Substitutions in an antibody against a chagasin domain protein

The target was the proteinase inhibitor I42 chagasin domain-containing protein from the Bacteroidota/Chlorobiota group, possibly just one domain of it.

Target sequence: MKIPTTLLFVFFGLYLFQSCDSQKTVIKNVPSDKLNNTYTIGMNDTLTIELKSNPTTGYVWSIDNKIKPKVIQELNHEFVKNNKTTDMVGAGGFDYWKFLPLKTGEVYLHFIYMREDGKINKEKYYKVAVE

Starting antibody Fv, numbered sequentially along each chain: VH: EVQLVESGGGLVQPGGSLRLSCATSGFTISKYYMSWVRQAPGKGLVWIGEVHPLSGSTNYTPSLKDQFTISRDNAKNTLYLQMNSLRAEDTAVYYCTRGPSPGKISESDAFQYWGQGTLVTVSS VL: DIQMTQSPSSLSASVGDRVTITCRASQDISYALNWYQQKPGKAPKLLIYYANRLQSGVPSRFSGSGSGTDFTFTISSLQPEDIATYYCQQEESFPTTFGQGTKLEIK

Predicted complex (target, then binder):
């Protein structure tokens, strides 16, 4: 009699979807055709990345990877509503991420625009070079 | 107060499988990277891997990635480690730890909060 | 992977002594180095992060210094409760890795 394996159960639902994106918590390289932008800054600069956002839709921007090597440090992140839609329900705006350079080098950022249930609407890949 | 409690350890034969659980309280698990770290008897600490708080993407120490699967249940505030094809060298105390929260920082990636660990013994 | 080498592997010291433990990284890790204390049968406890920053609630007799590849952990005046194994950890590069540990005993 064949003993069923727990591997079949994992294969059905969770593993197949995760294997498409597994091993992405640290990014070592991004092909140039996937890059949305490249930022070059000096050690005395602060980097600001602006992303169009509407949190009332349930989608939220987040950084999907750890920043390794520690070339930059996230300083803050805030959402700013569009001025002409400030009083409107469902108004959109922009998310702003600010980064402080820590040392010279290069690192990649993967931003993901995703709902709590795991649905992904948008992704952005950036290369950040500190000189 | 932040608490992490591992369970599910025990004796298992070589080639066997085991799933560990880490019940957490005092924080929302989906706001933090969560990690597993192990320590063989009399040996040092080895980081196994982590899970991203939002996307559920995982990353593993390369030599261990084919053997272990990290998952979680956000509704239960619980982290899991699935261990397969176990060998004697996998005998260790297994700890869960809380990593950093993405998008919030000046804190290091250091592991401030640990469970007390659960022992897995792989022996025939 | 970045290899972390601690020295010494073990040492014995008397209460009141100054104790120094070193950690060497196989490549430059800037300041991304943490120190943990582990007492027998217990989970590790974070003492020092980012090379020289004292974790909240940790006694001031503990300190860290260094950058790049060479790091030092110091107990300025050893106390009986400091019997433990001490570990360094780099967080600069994936995967995060630990030193092999330094066992500290009281004479």
């Amino acid at each position: 009699m064949k003993i069923p394996t727990t591997l079949l159960f994992v294969f059905f639902g969770l593993y197949l979807f995760q294997s498409c994106d597994s091993q992405k918590t640290v990014i070592k390289n991004v092909p140039s055709d996937k890059l949305n932008n490249t930022y070059t800054i000096g050690m005395n600069d602060t980097l600001t990345i602006e992303l169009k956002s509407n949190p009332t839709t349930g989608y939220v921007w987040s950084i999907d990877n750890k920043i390794k090597p520690k070339v930059i440090q996230e300083l803050n992140h805030e959402f700013v509503k569009n001025n002409k839609t400030t009083d409107m329900v469902g108004a959109g705006g922009f998310d702003y991420w600010k980064f402080l350079p820590l040392k010279t080098g290069e690192v990649y950022l993967h931003f993901i625009y995703m709902r709590e249930d795991g649905k992904i609407n948008k992704e952005k890949y950036y290369k950040v070079a500190v000189e | 107060e932040v608490q992490l409690v591992e369970s599910g350890g025990g004796l298992v034969q070589p080639g066997g499988s085991l799933r560990l659980s880490c019940a957490t309280s005092g924080f929302t698990i989906s706001k933090y990277y969560m990690s597993w770290v192990r320590q063989a008897p009399g040996k040092g600490l080895v980081w196994i891997g982590e899970v991203h708080p939002l996307s559920g993407s995982t990353n593993y120490t390369p030599s261990l990635k084919d053997q272990f699967t990290i998952s979680r249940d956000n509704a239960k505030n619980t982290l899991y480690l699935q261990m397969n094809s176990l060998r004697a060298e996998d005998t260790a105390v297994y700890y869960c730890t809380r990593g950093p929260s993405p998008g919030k920082i000046s804190e290091s990636d250091a592991f401030q909060y640990w469970g007390q660990g659960t022992l897995v013994t792989v022996s025939s | 992977d970045i290899q972390m080498t601690q020295s010494p592997s073990s040492l014995s010291a008397s209460v009141g002594d100054r104790v120094t433990i070193t950690c060497r990284a196989s490549q430059d890790i800037s300041y991304a180095l943490n120190w943990y204390q582990q007492k027998p049968g217990k989970a590790p406890k974070l003492l020092i992060y980012y090379a020289n920053r004292l974790q909240s609630g940790v006694p001031s007799r503990f300190s860290g210094s260094g950058s790049g590849t060479d790091f030092t952990f110091t107990i300025s005046s050893l106390q009986p409760e400091d019997i433990a194994t001490y570990y360094c950890q780099q967080e600069e590069s994936f995967p995060t890795t630990f030193g092999q540990g330094t066992k500290l005993e009281i004479k």

All structures and binding effects described here were computed rather than observed.

The first mutant combined VH Y33Q in CDR-H1 with VL F94L in CDR-L3. The starting antibody had no reliable pose, so neither old residue had known contacts. The pair was predicted to be a setback. The mutant could not be placed reliably either, leaving no contacts to explain the loss of ground, and the start remained the incumbent.

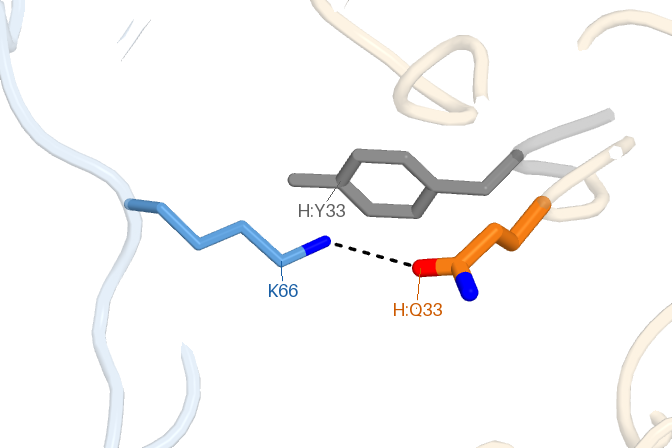
VH Y33Q near target K66, with the old binder overlaid on the new pose, the old side chain gray, the new one orange and the target blue. Each close-up shows one of several predicted models, with close polar atoms joined by dashes; the text goes by what most predictions agree on, which may be fewer bonds.

The next mutant paired VH Y33W with VL S93G in CDR-L3, again replacing residues without assignable contacts. With these substitutions the complex was expected to be more stable, and the mutant became the incumbent. A defined pose emerged, with VH W33 against target T25, N65 and K66, and the backbone of VL G93 hydrogen-bonded to target K68. The broad indole may have supplied packing surface while glycine let the loop approach, but their contributions were not separated.

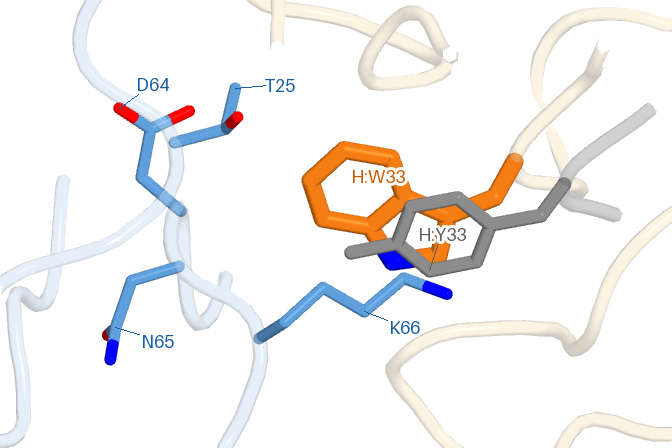
VH Y33W with target T25, D64, N65 and K66.

VH N59R in CDR-H2 came with VH I105W in CDR-H3. The asparagine had packed against and hydrogen-bonded to target T25, and the isoleucine had rested on target L75. As far as predicted binding went, the pair was highly detrimental and was dropped. No dependable pose remained. Both new side chains were larger, so either might have crowded a close fit.

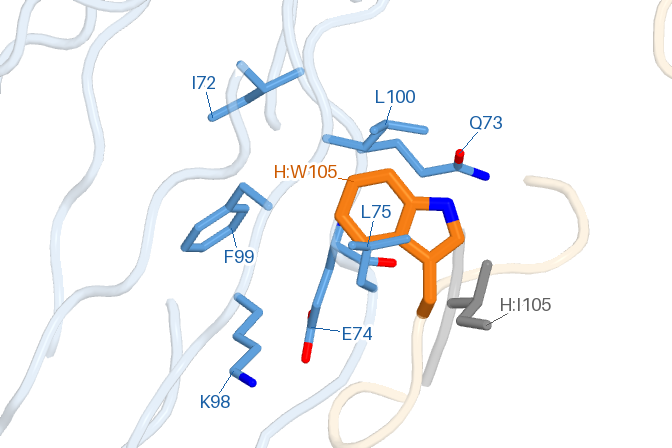
VH I105W overlaid on the earlier pose, near target Q73, E74 and L75.

VH L54T in CDR-H2 was tested with VH S106D in CDR-H3. The leucine had lain against target M114 and E116, while the serine only grazed target Q73 and E74. The mutant's modelled affinity was far lower than the incumbent's, and it was discarded. Its position on the target became uncertain. Threonine offered less hydrophobic reach, and aspartate might have been repelled by target E74, so either could have been responsible.

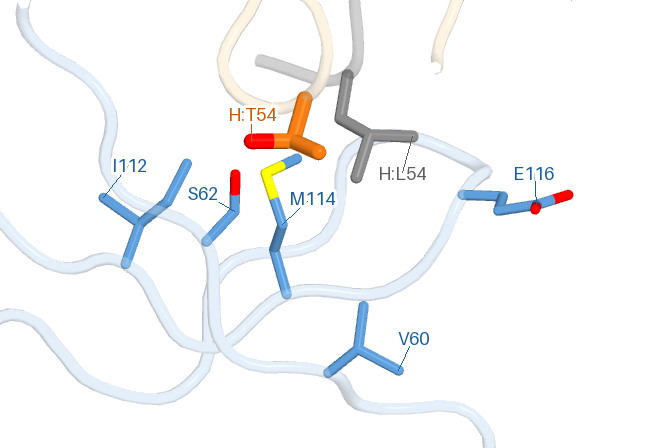
VH L54T overlaid on the earlier pose, near target V60, M114 and E116.

Two conservative substitutions followed, VH I29L in CDR-H1 and VH K104R in CDR-H3. The isoleucine had made no lasting target contact, and the lysine had just brushed target E74. For computed binding the pair was beneficial, and it was carried forward. The new residues touched no more than the old ones, although VH N59 gained a hydrogen bond to the backbone of target T25. The direct contacts did not explain the gain, which may have come from adjusted loop shapes.

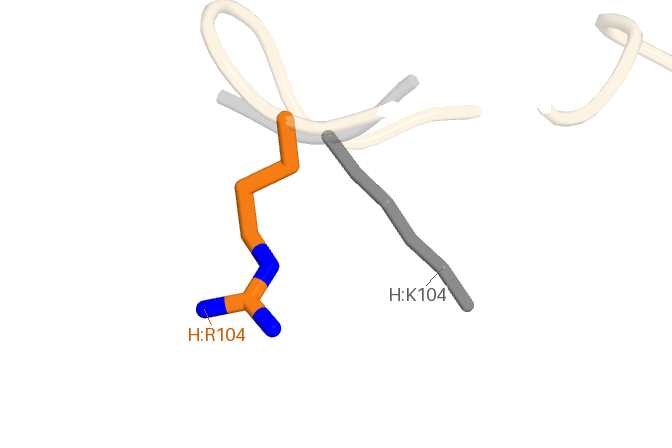
VH K104R, with no target residue near enough to draw.

VH L54S was combined with VL F94Y. In the incumbent, the leucine packed against target E116 and the phenylalanine against target Q23 and V26. This mutant was likely a setback for predicted binding, and it was not kept. The serine scarcely reached target M114, and the tyrosine lay on target K66 and K68. Hydrogen bonds from VH H52 to target S62 and from VH N59 to target T25 disappeared, suggesting that one or both substitutions had disturbed the seating of CDR-H2.

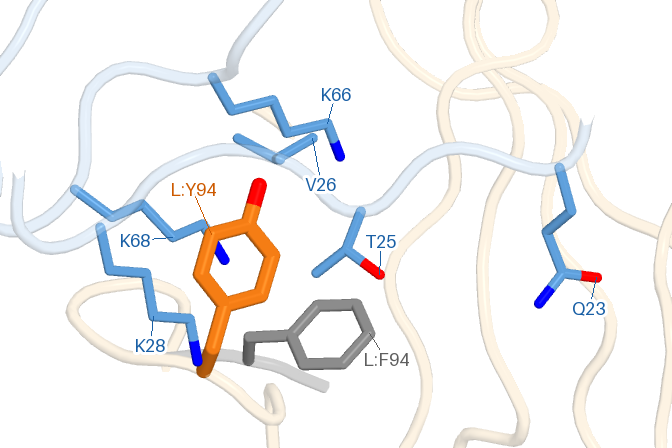
VL F94Y with target Q23, V26, K66 and K68.

The reversion VH R104K was paired with VL F94R. The arginine at VH 104 had only skimmed target E74, and the phenylalanine had lain on target Q23 and V26. The resulting complex was predicted to be much less stable, so the incumbent stood. The mutant had no trustworthy pose. Since VH K104 had been compatible with a pose earlier, suspicion fell on VL R94, a positive charge near target K66 and K68, though it was never tested alone.

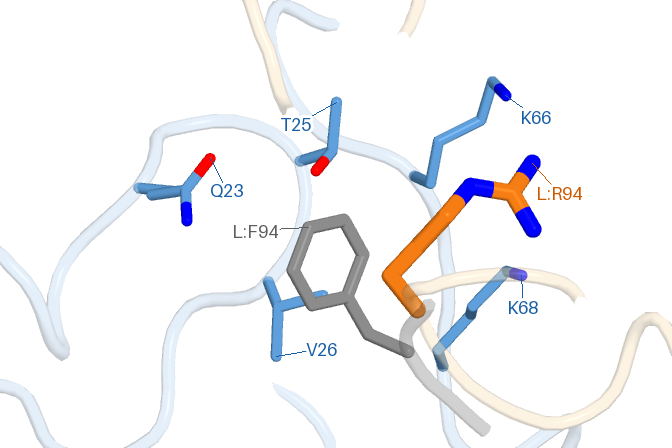
VL F94R overlaid on the earlier pose, near target Q23, V26, K66 and K68.

VH P53S in CDR-H2 and VH E107P in CDR-H3 replaced two residues that had no persistent target contact. In terms of modelled binding the pair was beneficial, and this mutant became the incumbent. VH S53 stayed clear of the target, but VH P107 packed against target Q73 and L102. VL E91 gained packing on target K70, while VH G103 lost a backbone hydrogen bond to target E74. Proline plausibly added nonpolar surface and stiffened its loop, although the serine may have contributed indirectly.

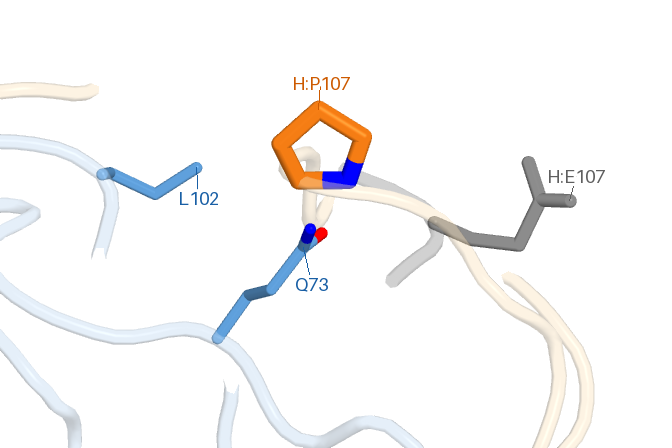
VH E107P with target Q73 and L102, the old binder overlaid on the new pose.

VH D109F in CDR-H3 came with VL G93L. The aspartate had formed salt bridges with target K66 and K70, and the glycine backbone had hydrogen-bonded to target K68. Predicted affinity fell far below the incumbent's, and both substitutions were dropped. The mutant could not be positioned with confidence. Phenylalanine removed a charge partner for two lysines, and leucine added bulk where the backbone approached closely; either could have unsettled the interface.

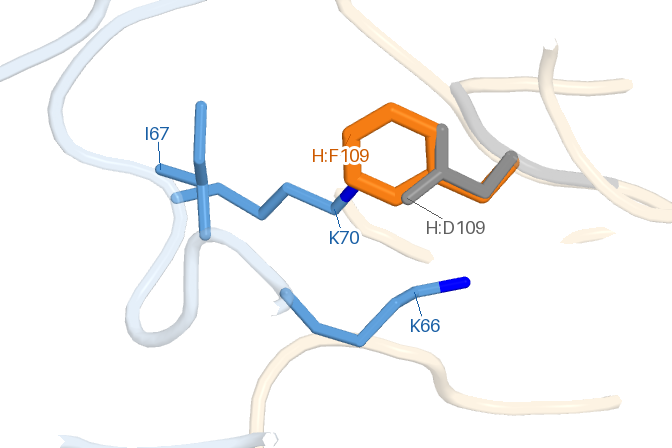
VH D109F overlaid on the earlier pose, near target K66, I67 and K70.

VH E50Q in CDR-H2 was tried with VH G103S in CDR-H3. The glutamate had packed against target K66 and formed a salt bridge with it, whereas the glycine had no regular contact. For computed binding the pair was roughly inconsequential, and the incumbent was retained. Glutamine kept the packing without the salt bridge, and serine lightly touched target E74. That bridge therefore seemed dispensable, perhaps because VH D109 could also pair with the lysine, unless the serine offset its loss.

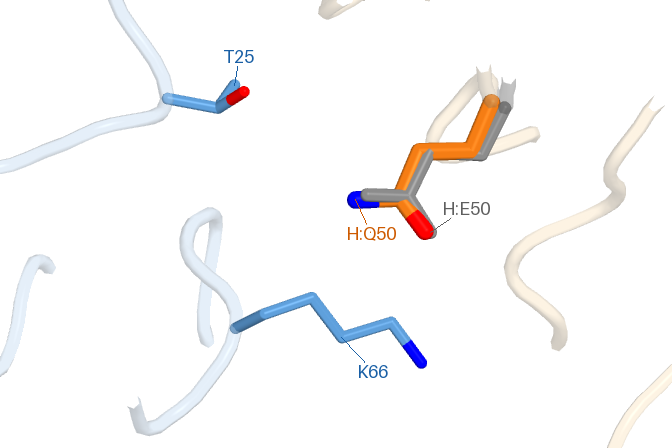
VH E50Q with target T25 and K66.

VH S55G in CDR-H2 was joined by VH S106P. VH S55 had hydrogen-bonded to target D64 and packed on target M114, while VH S106 had little more than a brush with target Q73. The pair was predicted to be a large setback and was not adopted. Glycine made no stable contact, the proline backbone hydrogen-bonded to target K70, and the pose shifted. VH I105 gained packing on target I63, I67 and Q73, but VH S30, W33 and E50 lost interactions with target E116, N65 and K66, respectively. The new contacts apparently did not repay those losses.

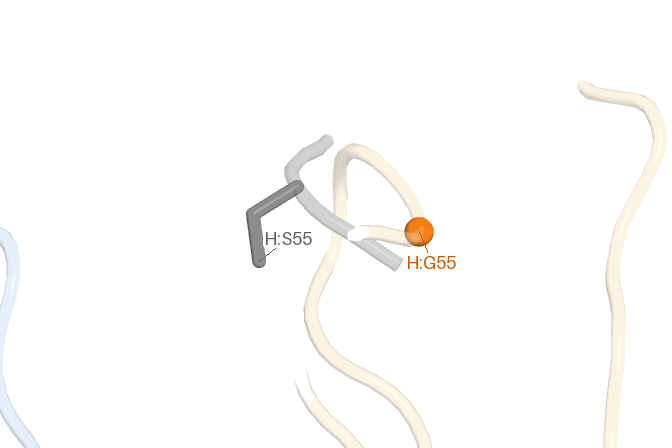
VH S55G, with the old binder overlaid on the new pose and no target residue near enough to draw.

VH S57Q and VH N59Y both lay in CDR-H2. The serine had hydrogen-bonded to target D64, and the asparagine had packed on target Q23 and T25, hydrogen-bonding to the latter. With both substitutions the complex was expected to be less stable, so the incumbent stayed. Glutamine hardly reached target D64, and tyrosine packed on target K24 and T25 without the hydrogen bond. The shorter polar side chains probably suited the spacing better.

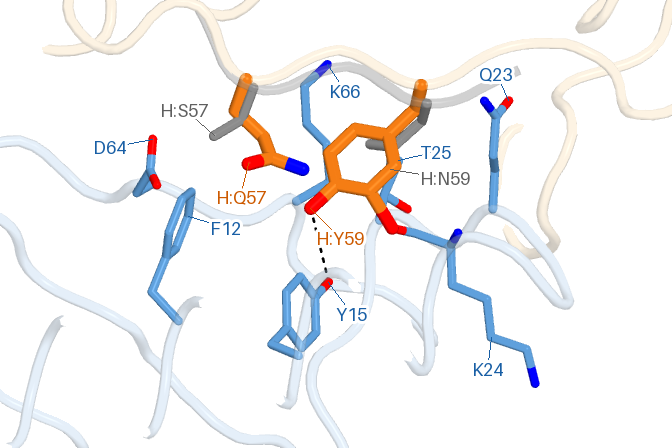
VH S57Q and VH N59Y with target Q23, K24, T25 and D64.

VH G56K and VH S57D changed adjacent CDR-H2 positions. The glycine had no sustained target contact, and the serine hydrogen-bonded to target D64. As far as modelled binding went, the pair was strongly detrimental and was set aside. No convincing pose survived. Aspartate would have faced the like charge of target D64, and replacing glycine may have strained the turn.

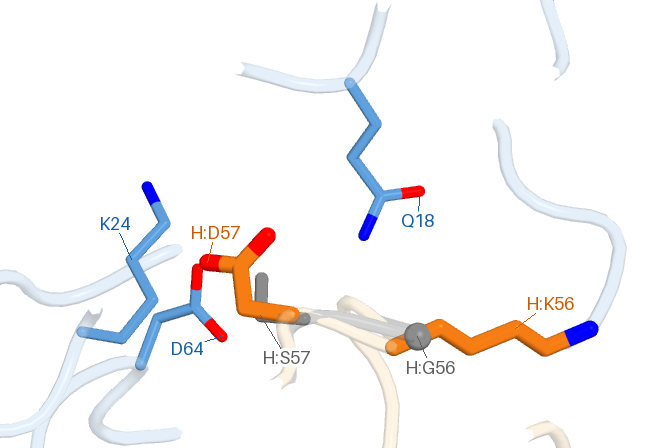
VH G56K and VH S57D overlaid on the earlier pose, near target Q18, K24 and D64.

VH S55I was combined with VL F94Y. The serine had hydrogen-bonded to target D64 and touched target M114, and the phenylalanine had packed on target Q23. The mutant's predicted affinity was lower than the incumbent's, and it was not kept. Isoleucine packed on target D64, I112 and M114 but could not supply the hydrogen bond, and tyrosine lay on target V26, K66 and K68. CDR-H3 gained contacts, yet VL E91 lost its salt bridge to target K70 and VH L54 its packing on target M114. The bond from VH H52 to target S62 also vanished, as in the other VL F94Y mutant, hinting that the tyrosine contributed.

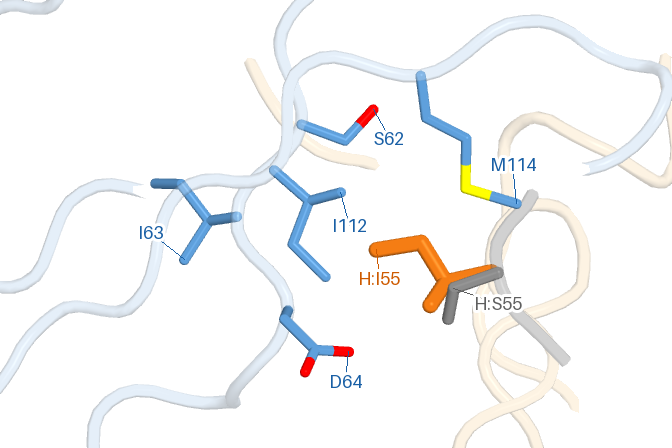
VH S55I with target S62, D64, I112 and M114.

The best design overall carried VH I29L, Y33W, P53S, K104R and E107P, with VL S93G. It was predicted to bind far better than the start, although its modelled interface was only moderately certain.

Final sequence: VH: EVQLVESGGGLVQPGGSLRLSCATSGFTLSKYWMSWVRQAPGKGLVWIGEVHSLSGSTNYTPSLKDQFTISRDNAKNTLYLQMNSLRAEDTAVYYCTRGPSPGRISPSDAFQYWGQGTLVTVSS VL: DIQMTQSPSSLSASVGDRVTITCRASQDISYALNWYQQKPGKAPKLLIYYANRLQSGVPSRFSGSGSGTDFTFTISSLQPEDIATYYCQQEEGFPTTFGQGTKLEIK

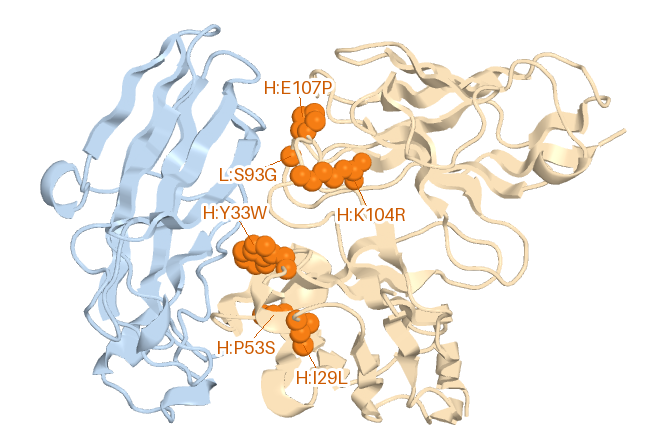
The final complex, with the target pale blue, the binder pale orange and side chains differing from the start as orange spheres.

The predictions favored a binder that met the target's lysine-rich loop with acidic side chains: VH D109 for target K66 and K70, and VL E91 for target K70, with VL E92 reaching target K103 nearby. The charge on VH E50 appeared less important. They also favored tryptophan at VH 33, against target D64 to K66, and glycine at VL 93, its backbone bonded to target K68.

In CDR-H2, the models preferred compact polar residues: VH S55 and S57 for target D64, VH H52 for target S62 and VH N59 for target T25. In CDR-H1, VH S30 added a hydrogen bond to target E116. Nonpolar packing came from VH L54 on target V60 and M114, VH I105 on target L75, VH P107 on target Q73 and L102, and VL F94 on target Q23.

Because substitutions came in pairs, these preferences remained inferences. The predictions argued against bulk at VH 59, VH 105 and VL 93, against shrinking VH L54 or replacing VL F94, against like charges facing target D64 or the lysines, and against trading established hydrogen bonds and salt bridges for extra packing.